The target is a protein of the MazF family toxin-antitoxin system from Weissella confusa.

Target sequence: MKTNEIYGVFVAYADEKGGKRRPVLIQKVVANGVRVFRITSKYAEKSEAIKKSYFEISDWQEVGLQKPSWIDLQHEVVLSRAENFNLIGELSQNDIEALIHFIEQNS

The binder is a 69-residue minibinder, which starts as: SEEEERAKLYRIFIIIYNQLEDIANPEEREVMLKYFRAFQNGEGMSVETIKELIKSFLEDILEKIRKRR

This is the structural model for those sequences.
Amino acid sequence: MKTNEIYGVFVAYADEKGGKRRPVLIQKVVANGVRVFRITSKYAEKSEAIKKSYFEISDWQEVGLQKPSWIDLQHEVVLSRAENFNLIGELSQNDIEALIHFIEQNS
Amino acid sequence: SEEEERAKLYRIFIIIYNQLEDIANPEEREVMLKYFRAFQNGEGMSVETIKELIKSFLEDILEKIRKRR
């Protein structure tokens, strides 16, 4: 697990029915957890203010995502390492470079 | 506030640093460490100075990476 890798995090529901896999981008592995940004495919319904912090992943198919996806840069979350992480893939170098520029431009 | 803006810019630098470290080679990482130390020791830098340092950091490191691709 390292920076720029994308994982599915399976979060079980409170009952015996399954859960929901949520893709996340690894920002940094830290002593007691993992700093991540959430990845979502729900862009069109968001406000323009929220969309300003959403970075579009160009090579989402190459990474292993199932549909067009965005990184939500407004909210960094720390997850426990005990969570059920499943590797999806790694951001392409072109997307890493584009993400870096996106972050710098929004400073 | 200026203090809030400086804190936001330091966090942005850290995020960018971690992203670049993944794709940098050892020589490039050595240059990145010089920038990291400048940020650690740069308490009291103006917002404009911090922005210019982030821009210089990004241009310097990405140019080196692109030249070897």

The site centers on a target helix running from Q93 to Q105, which presents the nonpolar I96, L99, I100 and I103 beside the polar E97, H101 and E104. Nearby strands contribute N4, Q27, K28, R35 and F37, and loops add K2, T3, N106 and S107. The binder meets this surface with its first helix (positions 11 to 23) and its third (positions 54 to 66).

All structures and outcomes here are computed predictions, and none has been checked by experiment. Each round applies one or more changes to the incumbent, the best design up to that point, and is compared with it.

## Round 1: I12K

The binder with I12K is predicted to bind the target about as avidly as the incumbent. Binder I12, in helix 1, rests against target S107. Lysine instead lies along target I103 and E104 and hydrogen-bonds to the E104 backbone. Elsewhere, binder E21 gains a salt bridge to target K28, while binder I16 loses touch with target I100. Gains and losses may cancel, and the starting design stays.

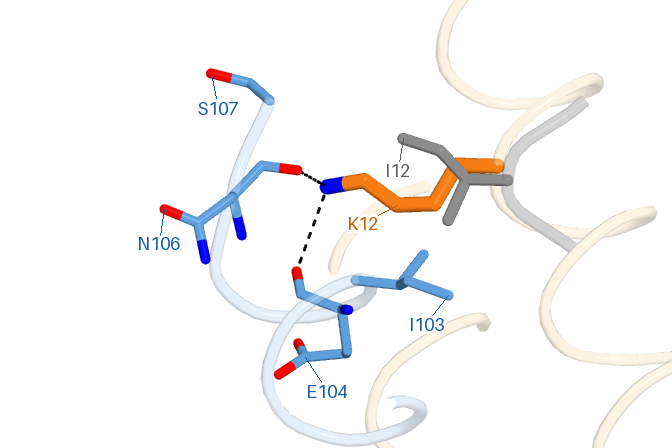
I12K beside target I103, E104, N106 and S107, with the old side chain in gray, the new one in orange and target residues in blue. Here and below, any dashes link polar atoms that lie close in one sampled model; the text counts only contacts that most of the models share.

## Round 2: Q19I+I54L

If Q19I+I54L were made, binding would be expected to improve. Binder Q19, in helix 1, hydrogen-bonds to target N4 and touches I100. Isoleucine gives up the side-chain hydrogen bond, keeps the backbone one, and contacts both target L99 and I100, a nonpolar patch that plausibly suits it better. In helix 3, binder I54 only grazes target E104, and leucine makes no lasting contact.

Binder I12 also gains target I103 and binder E21 pairs with target K28, while binder R11 loses its salt bridge to target E76. The contacts point toward position 19, but neither change is tested alone. Both are carried forward.

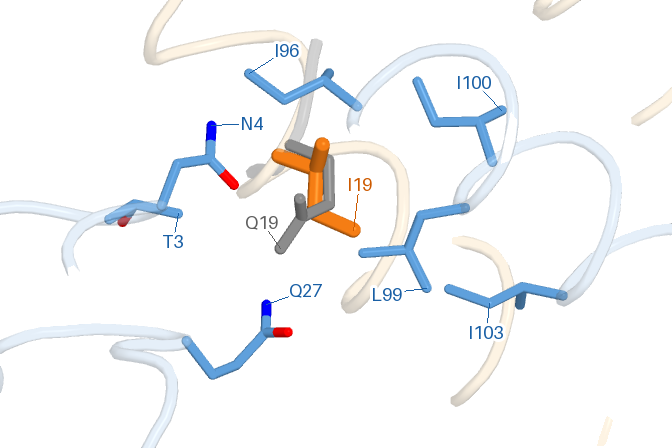
Q19I among target T3, N4, Q27, I96, L99, I100 and I103.

## Round 3: I14E

With I14E in place, the binder is predicted to bind about the same. Binder I14, in helix 1, only brushes target Q27 and R35. Glutamate forms a salt bridge with R35, and binder R11 regains its pairing with target E76. Charge pairs at the rim may do little more than repay the cost of shedding water. The change is not kept.

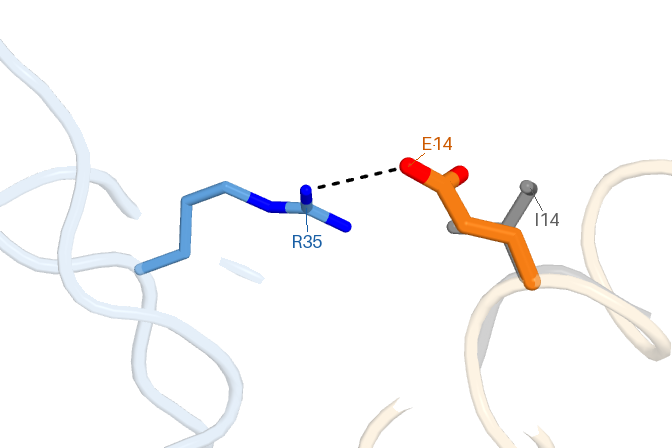
I14E next to target R35.

## Round 4: R11V+E21D

R11V+E21D leaves predicted binding basically where it is. Both positions are in binder helix 1. R11 has just a glancing contact with target L73, and valine has nothing stable. The shorter aspartate at 21 loses the salt bridge to target K28, which suggests that this pairing is dispensable. The incumbent stands.

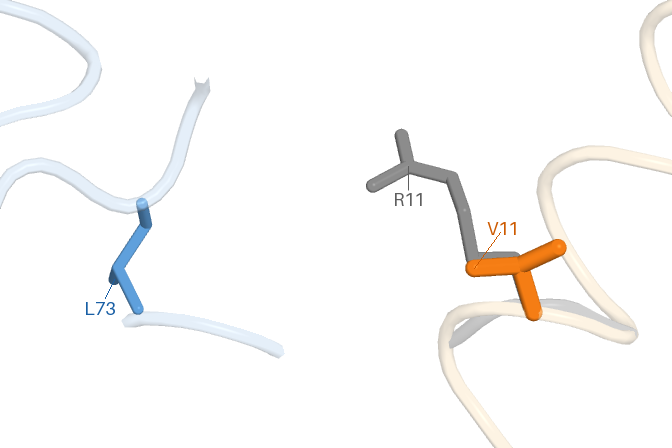
R11V near target L73.

## Round 5: I15E

When I15E is introduced, predicted binding is greatly weakened. Binder I15, in helix 1, sits against target Q27 and F37 and has a backbone hydrogen bond to Q27. With glutamate, the binder can no longer be placed reliably on the target, so there are no new contacts to read. A likely cause is that a charge is costly to bury beside an aromatic ring. I15 stays.

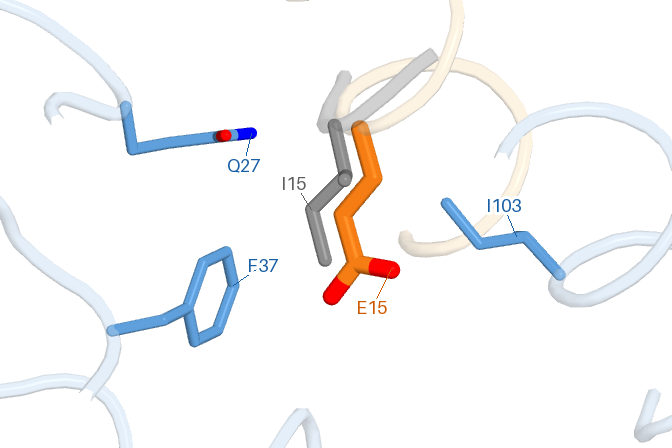
I15E with target Q27, F37 and I103.

## Round 6: R11N+R66L

R11N+R66L is expected to weaken the complex. Asparagine at binder position 11 gives up the faint contact with target L73. Binder R66, in helix 3, hydrogen-bonds to target H101, whereas leucine cannot and instead leans on the acidic target E97. Binder D22 also loses some contact with target N4. Since R11 was replaced without evident cost in round 4, R66L is the likelier cause, though it is not isolated. Neither change is kept.

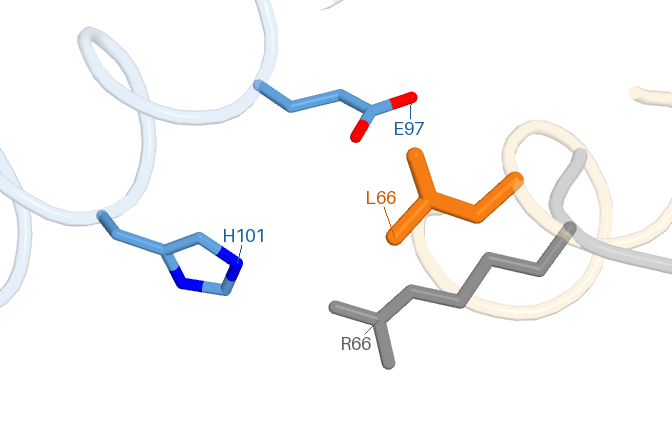
R66L beside target E97 and H101.

## Round 7: L20M+R66F

The binder with L20M+R66F is predicted to bind less avidly than the incumbent. Methionine at binder position 20, in helix 1, retains leucine's contact with target I100. Phenylalanine at 66 loses the hydrogen bond to target H101 and hardly reaches E97. Binder I65 picks up target E97, but binder I12 loses target I103 and binder D22 loses target K2 and T3.

Both nonpolar replacements of R66 come with a predicted decline, hinting that this polar part of the target prefers a polar partner, although each arrives with a second change. The incumbent stands.

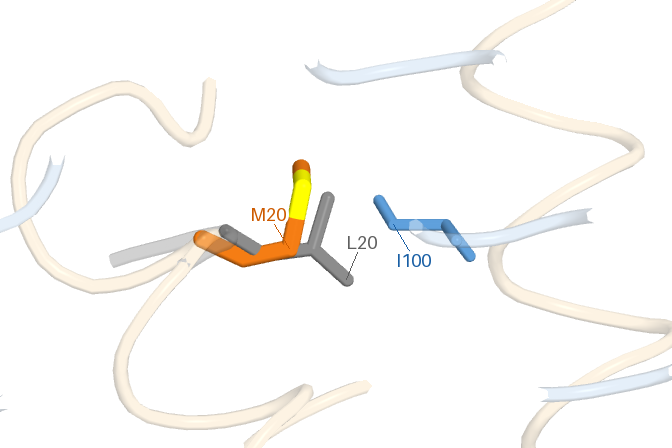
L20M against target I100.

## Round 8: I19N

If I19N were made, predicted binding would be severely compromised. Binder I19 covers target L99 and I100, and with asparagine the model finds no dependable arrangement of the complex. A short polar side chain presumably leaves that patch poorly covered. The starting glutamine is polar too, but longer, and it reaches both target N4 and I100. I19 stays.

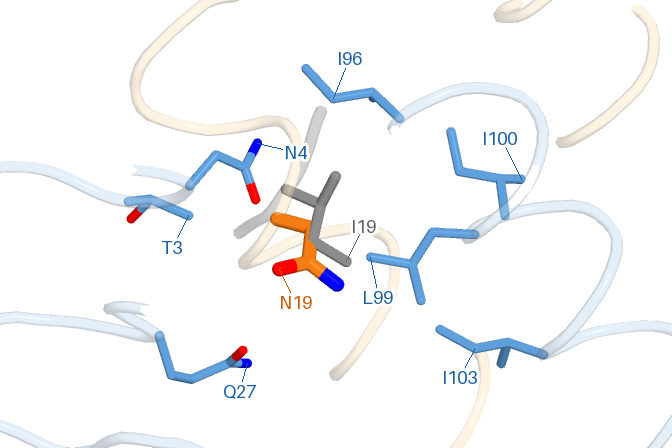
I19N among target T3, N4, Q27, I96, L99, I100 and I103.

## Round 9: R69Q

With R69Q, the binder is expected to bind about as well as before. R69, the binder's last residue, lies in a loop and forms a salt bridge with target E97. Glutamine loses it and only skims target Q93. A charge pair on an exposed, probably mobile chain end seems to be worth little. The change is not adopted.

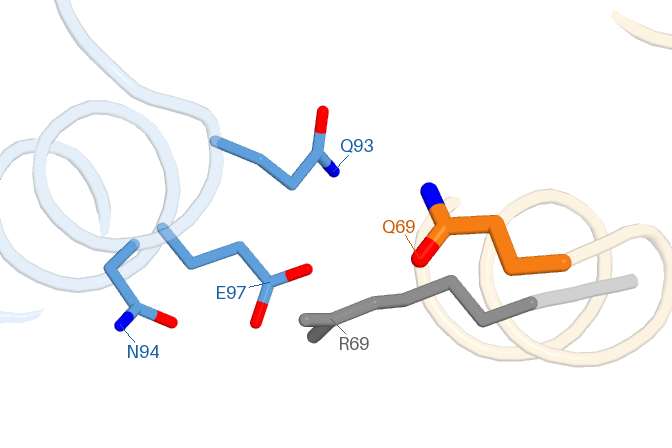
R69Q near target Q93, N94 and E97.

## Round 10: L20A+L62P

L20A+L62P pushes predicted binding sharply downward. Binder L20 in helix 1 and L62 in helix 3 both press on target I100. Alanine scarcely reaches it, and proline holds no target contact. Binder I65 now meets I100, while binder I12 loses target I103. Reduced cover of I100 could explain the drop, as could proline distorting helix 3, and the two changes cannot be separated. Both leucines stay.

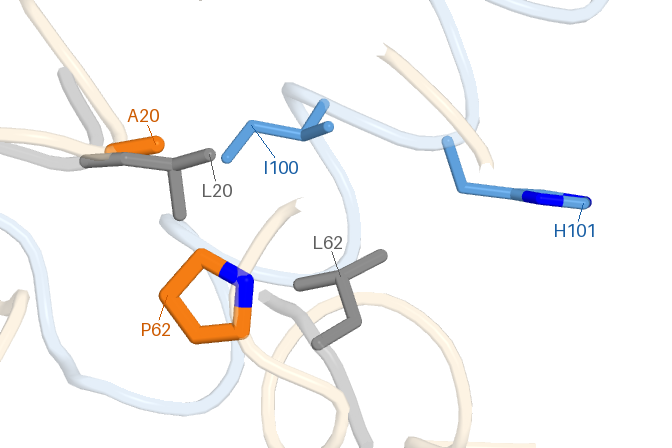
L62P and L20A with target I100 and H101.

## Round 11: I12L

When I12L is introduced, predicted binding weakens. Leucine at binder position 12 touches target I103 and S107, just as isoleucine does, so the contacts do not explain the result. The incumbent keeps I12.

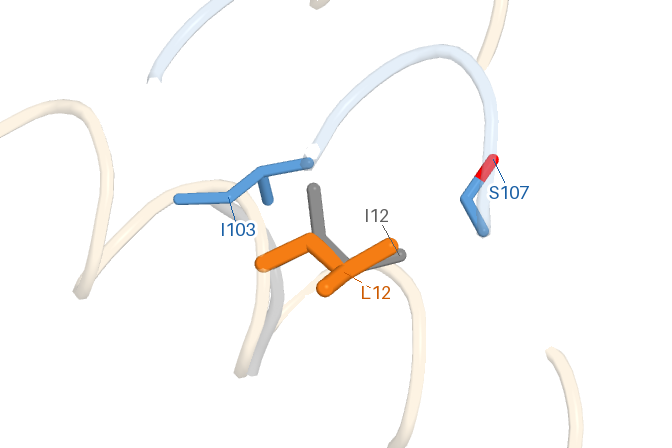
I12L beside target I103 and S107.

## Round 12: I15T

I15T is expected to weaken the complex greatly. Binder I15 lies against target Q27 and F37, and threonine leaves the binder without a trustworthy placement. Threonine has the same branching near the backbone but is smaller and carries a hydroxyl. Together with round 5, this suggests that the position needs nonpolar bulk, and that avoiding a charge is not enough. I15 stays.

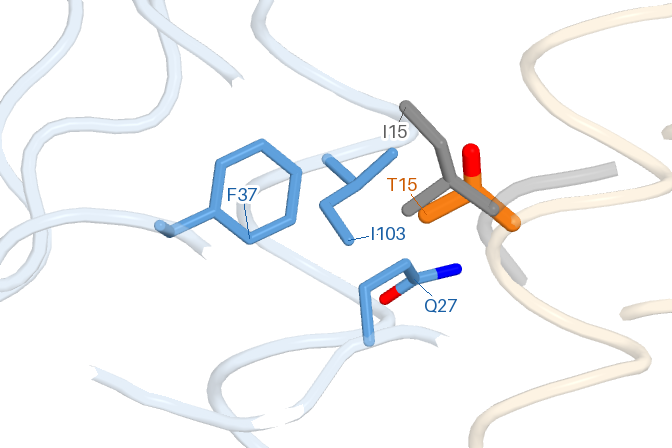
I15T with target Q27, F37 and I103.

## Round 13: I12L+I19L

The binder with I12L+I19L is predicted to bind far less avidly than the incumbent. Binder L12 keeps target S107 but loses I103. Binder L19 preserves the contacts with target L99 and I100 and the backbone hydrogen bond to N4, while neighboring binder D22 loses target T3.

The predicted drop exceeds that of I12L alone, so I19L appears to add a cost, at least in this pairing. Side-chain shape may matter, since the partners of position 19 are unchanged. Neither change is kept.

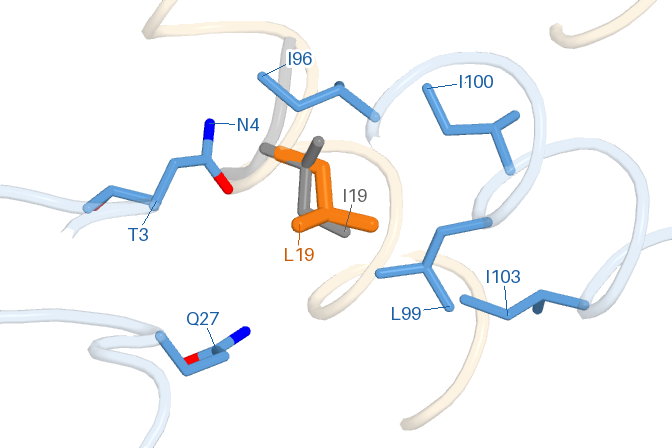
I19L among target T3, N4, Q27, I96, L99, I100 and I103.

## Round 14: I16K+I23N

If I16K+I23N were made, modelled binding would be badly compromised. In binder helix 1, I16 contacts target I100 and I103, and I23 contacts target I96. With both replaced, no credible bound structure emerges. Setting a charge and an amide against the nonpolar face of the target helix is the likely problem, though either change could dominate. The incumbent stands.

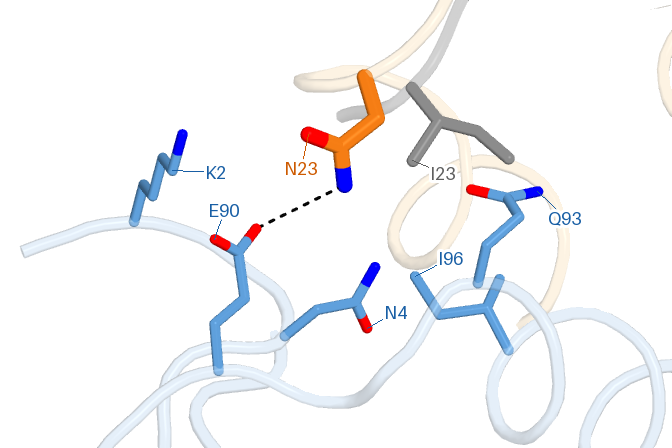
I23N near target K2, N4, E90, Q93 and I96.

## Round 15: I12K

With I12K, this time added to an incumbent carrying Q19I+I54L, the binder is predicted to bind better. Binder I12 touches target I103 and S107. Lysine keeps I103, adds E104, and hydrogen-bonds to the backbone of both E104 and N106. Its carbon chain can cover nonpolar surface while its amine reaches carbonyls at the end of the target helix. Binder R11 also gains a hydrogen bond to the target L73 backbone, and binder I16 regains target E104.

In round 1, the same change made no bond to N106 and cost binder I16 its contact with target I100, so its value seems to depend on the surrounding residues. I12K is carried forward.

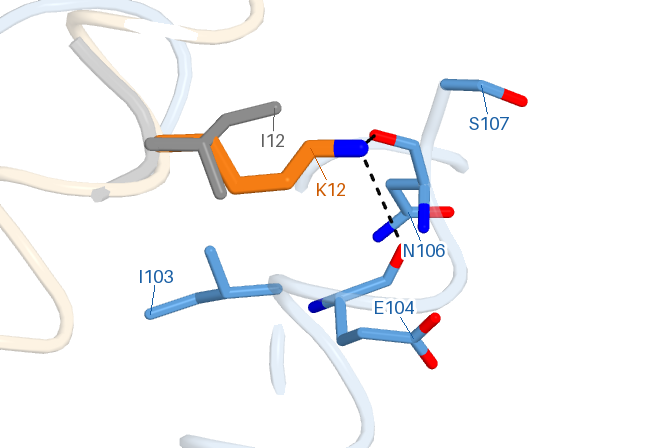
I12K beside target I103, E104, N106 and S107.

## Round 16: E21P

E21P drives predicted binding steeply downward. Proline removes the salt bridge from binder position 21 to target K28, but round 4 lost that without apparent harm. More telling, binder I15 loses both its side-chain contact and its backbone hydrogen bond with target Q27, and binder I16 loses target E104. Proline lacks the backbone NH that a helix needs, and probably distorts helix 1. E21 stays.

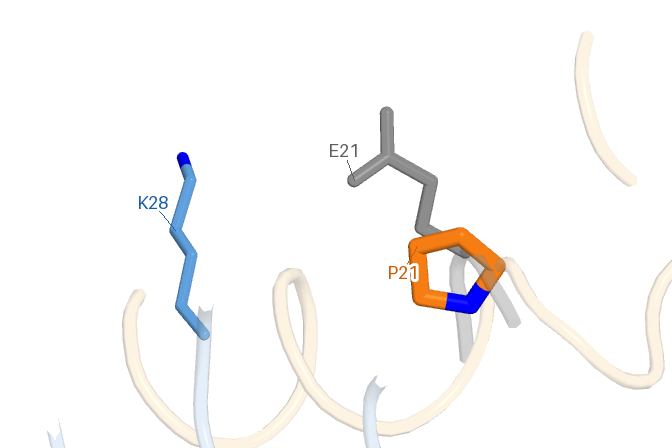
E21P near target K28.

## Round 17: L58V

When L58V is introduced, predicted binding improves. Binder L58, in helix 3, contacts target E104, while valine contacts both E104 and I100. Binder L54 now meets E104 too, although binder K12 keeps only its backbone hydrogen bond to that residue. The smaller side chain may let helix 3 settle closer to the target. L58V is kept.

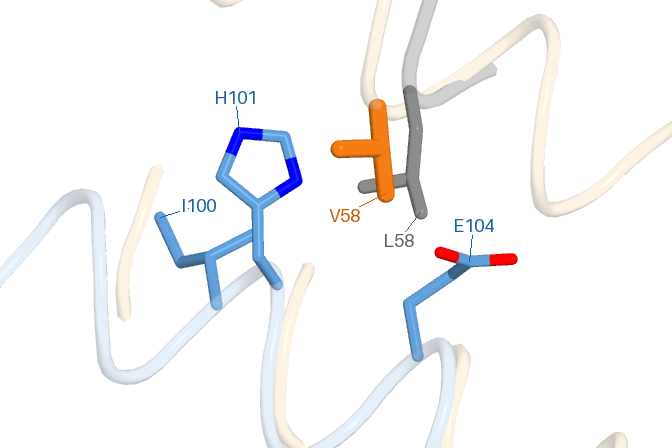
L58V with target I100, H101 and E104.

## The resulting design

The best design overall carries I12K+Q19I+I54L+L58V. It is predicted to bind far better than the starting design, and its interface is modelled with confidence.

Final sequence: SEEEERAKLYRKFIIIYNILEDIANPEEREVMLKYFRAFQNGEGMSVETIKELLKSFVEDILEKIRKRR

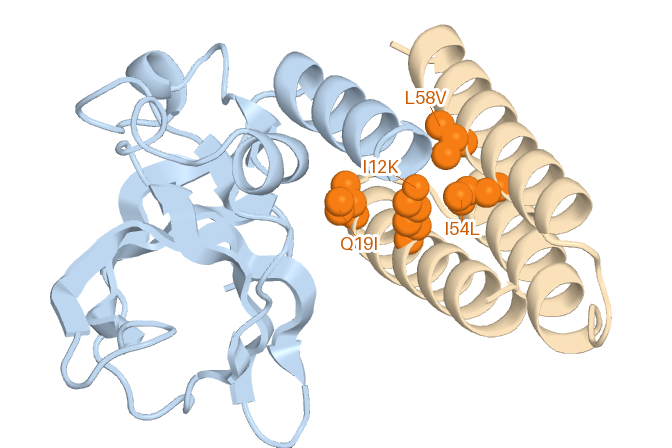
The whole final complex, with the target in pale blue, the binder in pale orange and the side chains that differ from the start as orange spheres.

## What the target wants

The predictions favor a nonpolar face on binder helix 1. Its clearest requirements are I15, against target Q27 and F37, and I19, against target L99 and I100. Binder I16, L20, I23 and L62 complete the cover of target I96, I100 and I103, though they are only tested in paired changes. In helix 3, the compact valine is favored over leucine at binder position 58.

At the edges, the predictions favor lysine at binder position 12, reaching the target backbone at E104 and N106, once Q19I+I54L is present. More tentatively, they favor keeping binder R66 for its hydrogen bond to target H101. Salt bridges from binder positions 14, 21 and 69 appear to matter little.

The changes to avoid, on these predictions, are charged or short polar side chains on the nonpolar face, proline in either contacting helix, and leucine in place of isoleucine at binder position 12 and probably 19.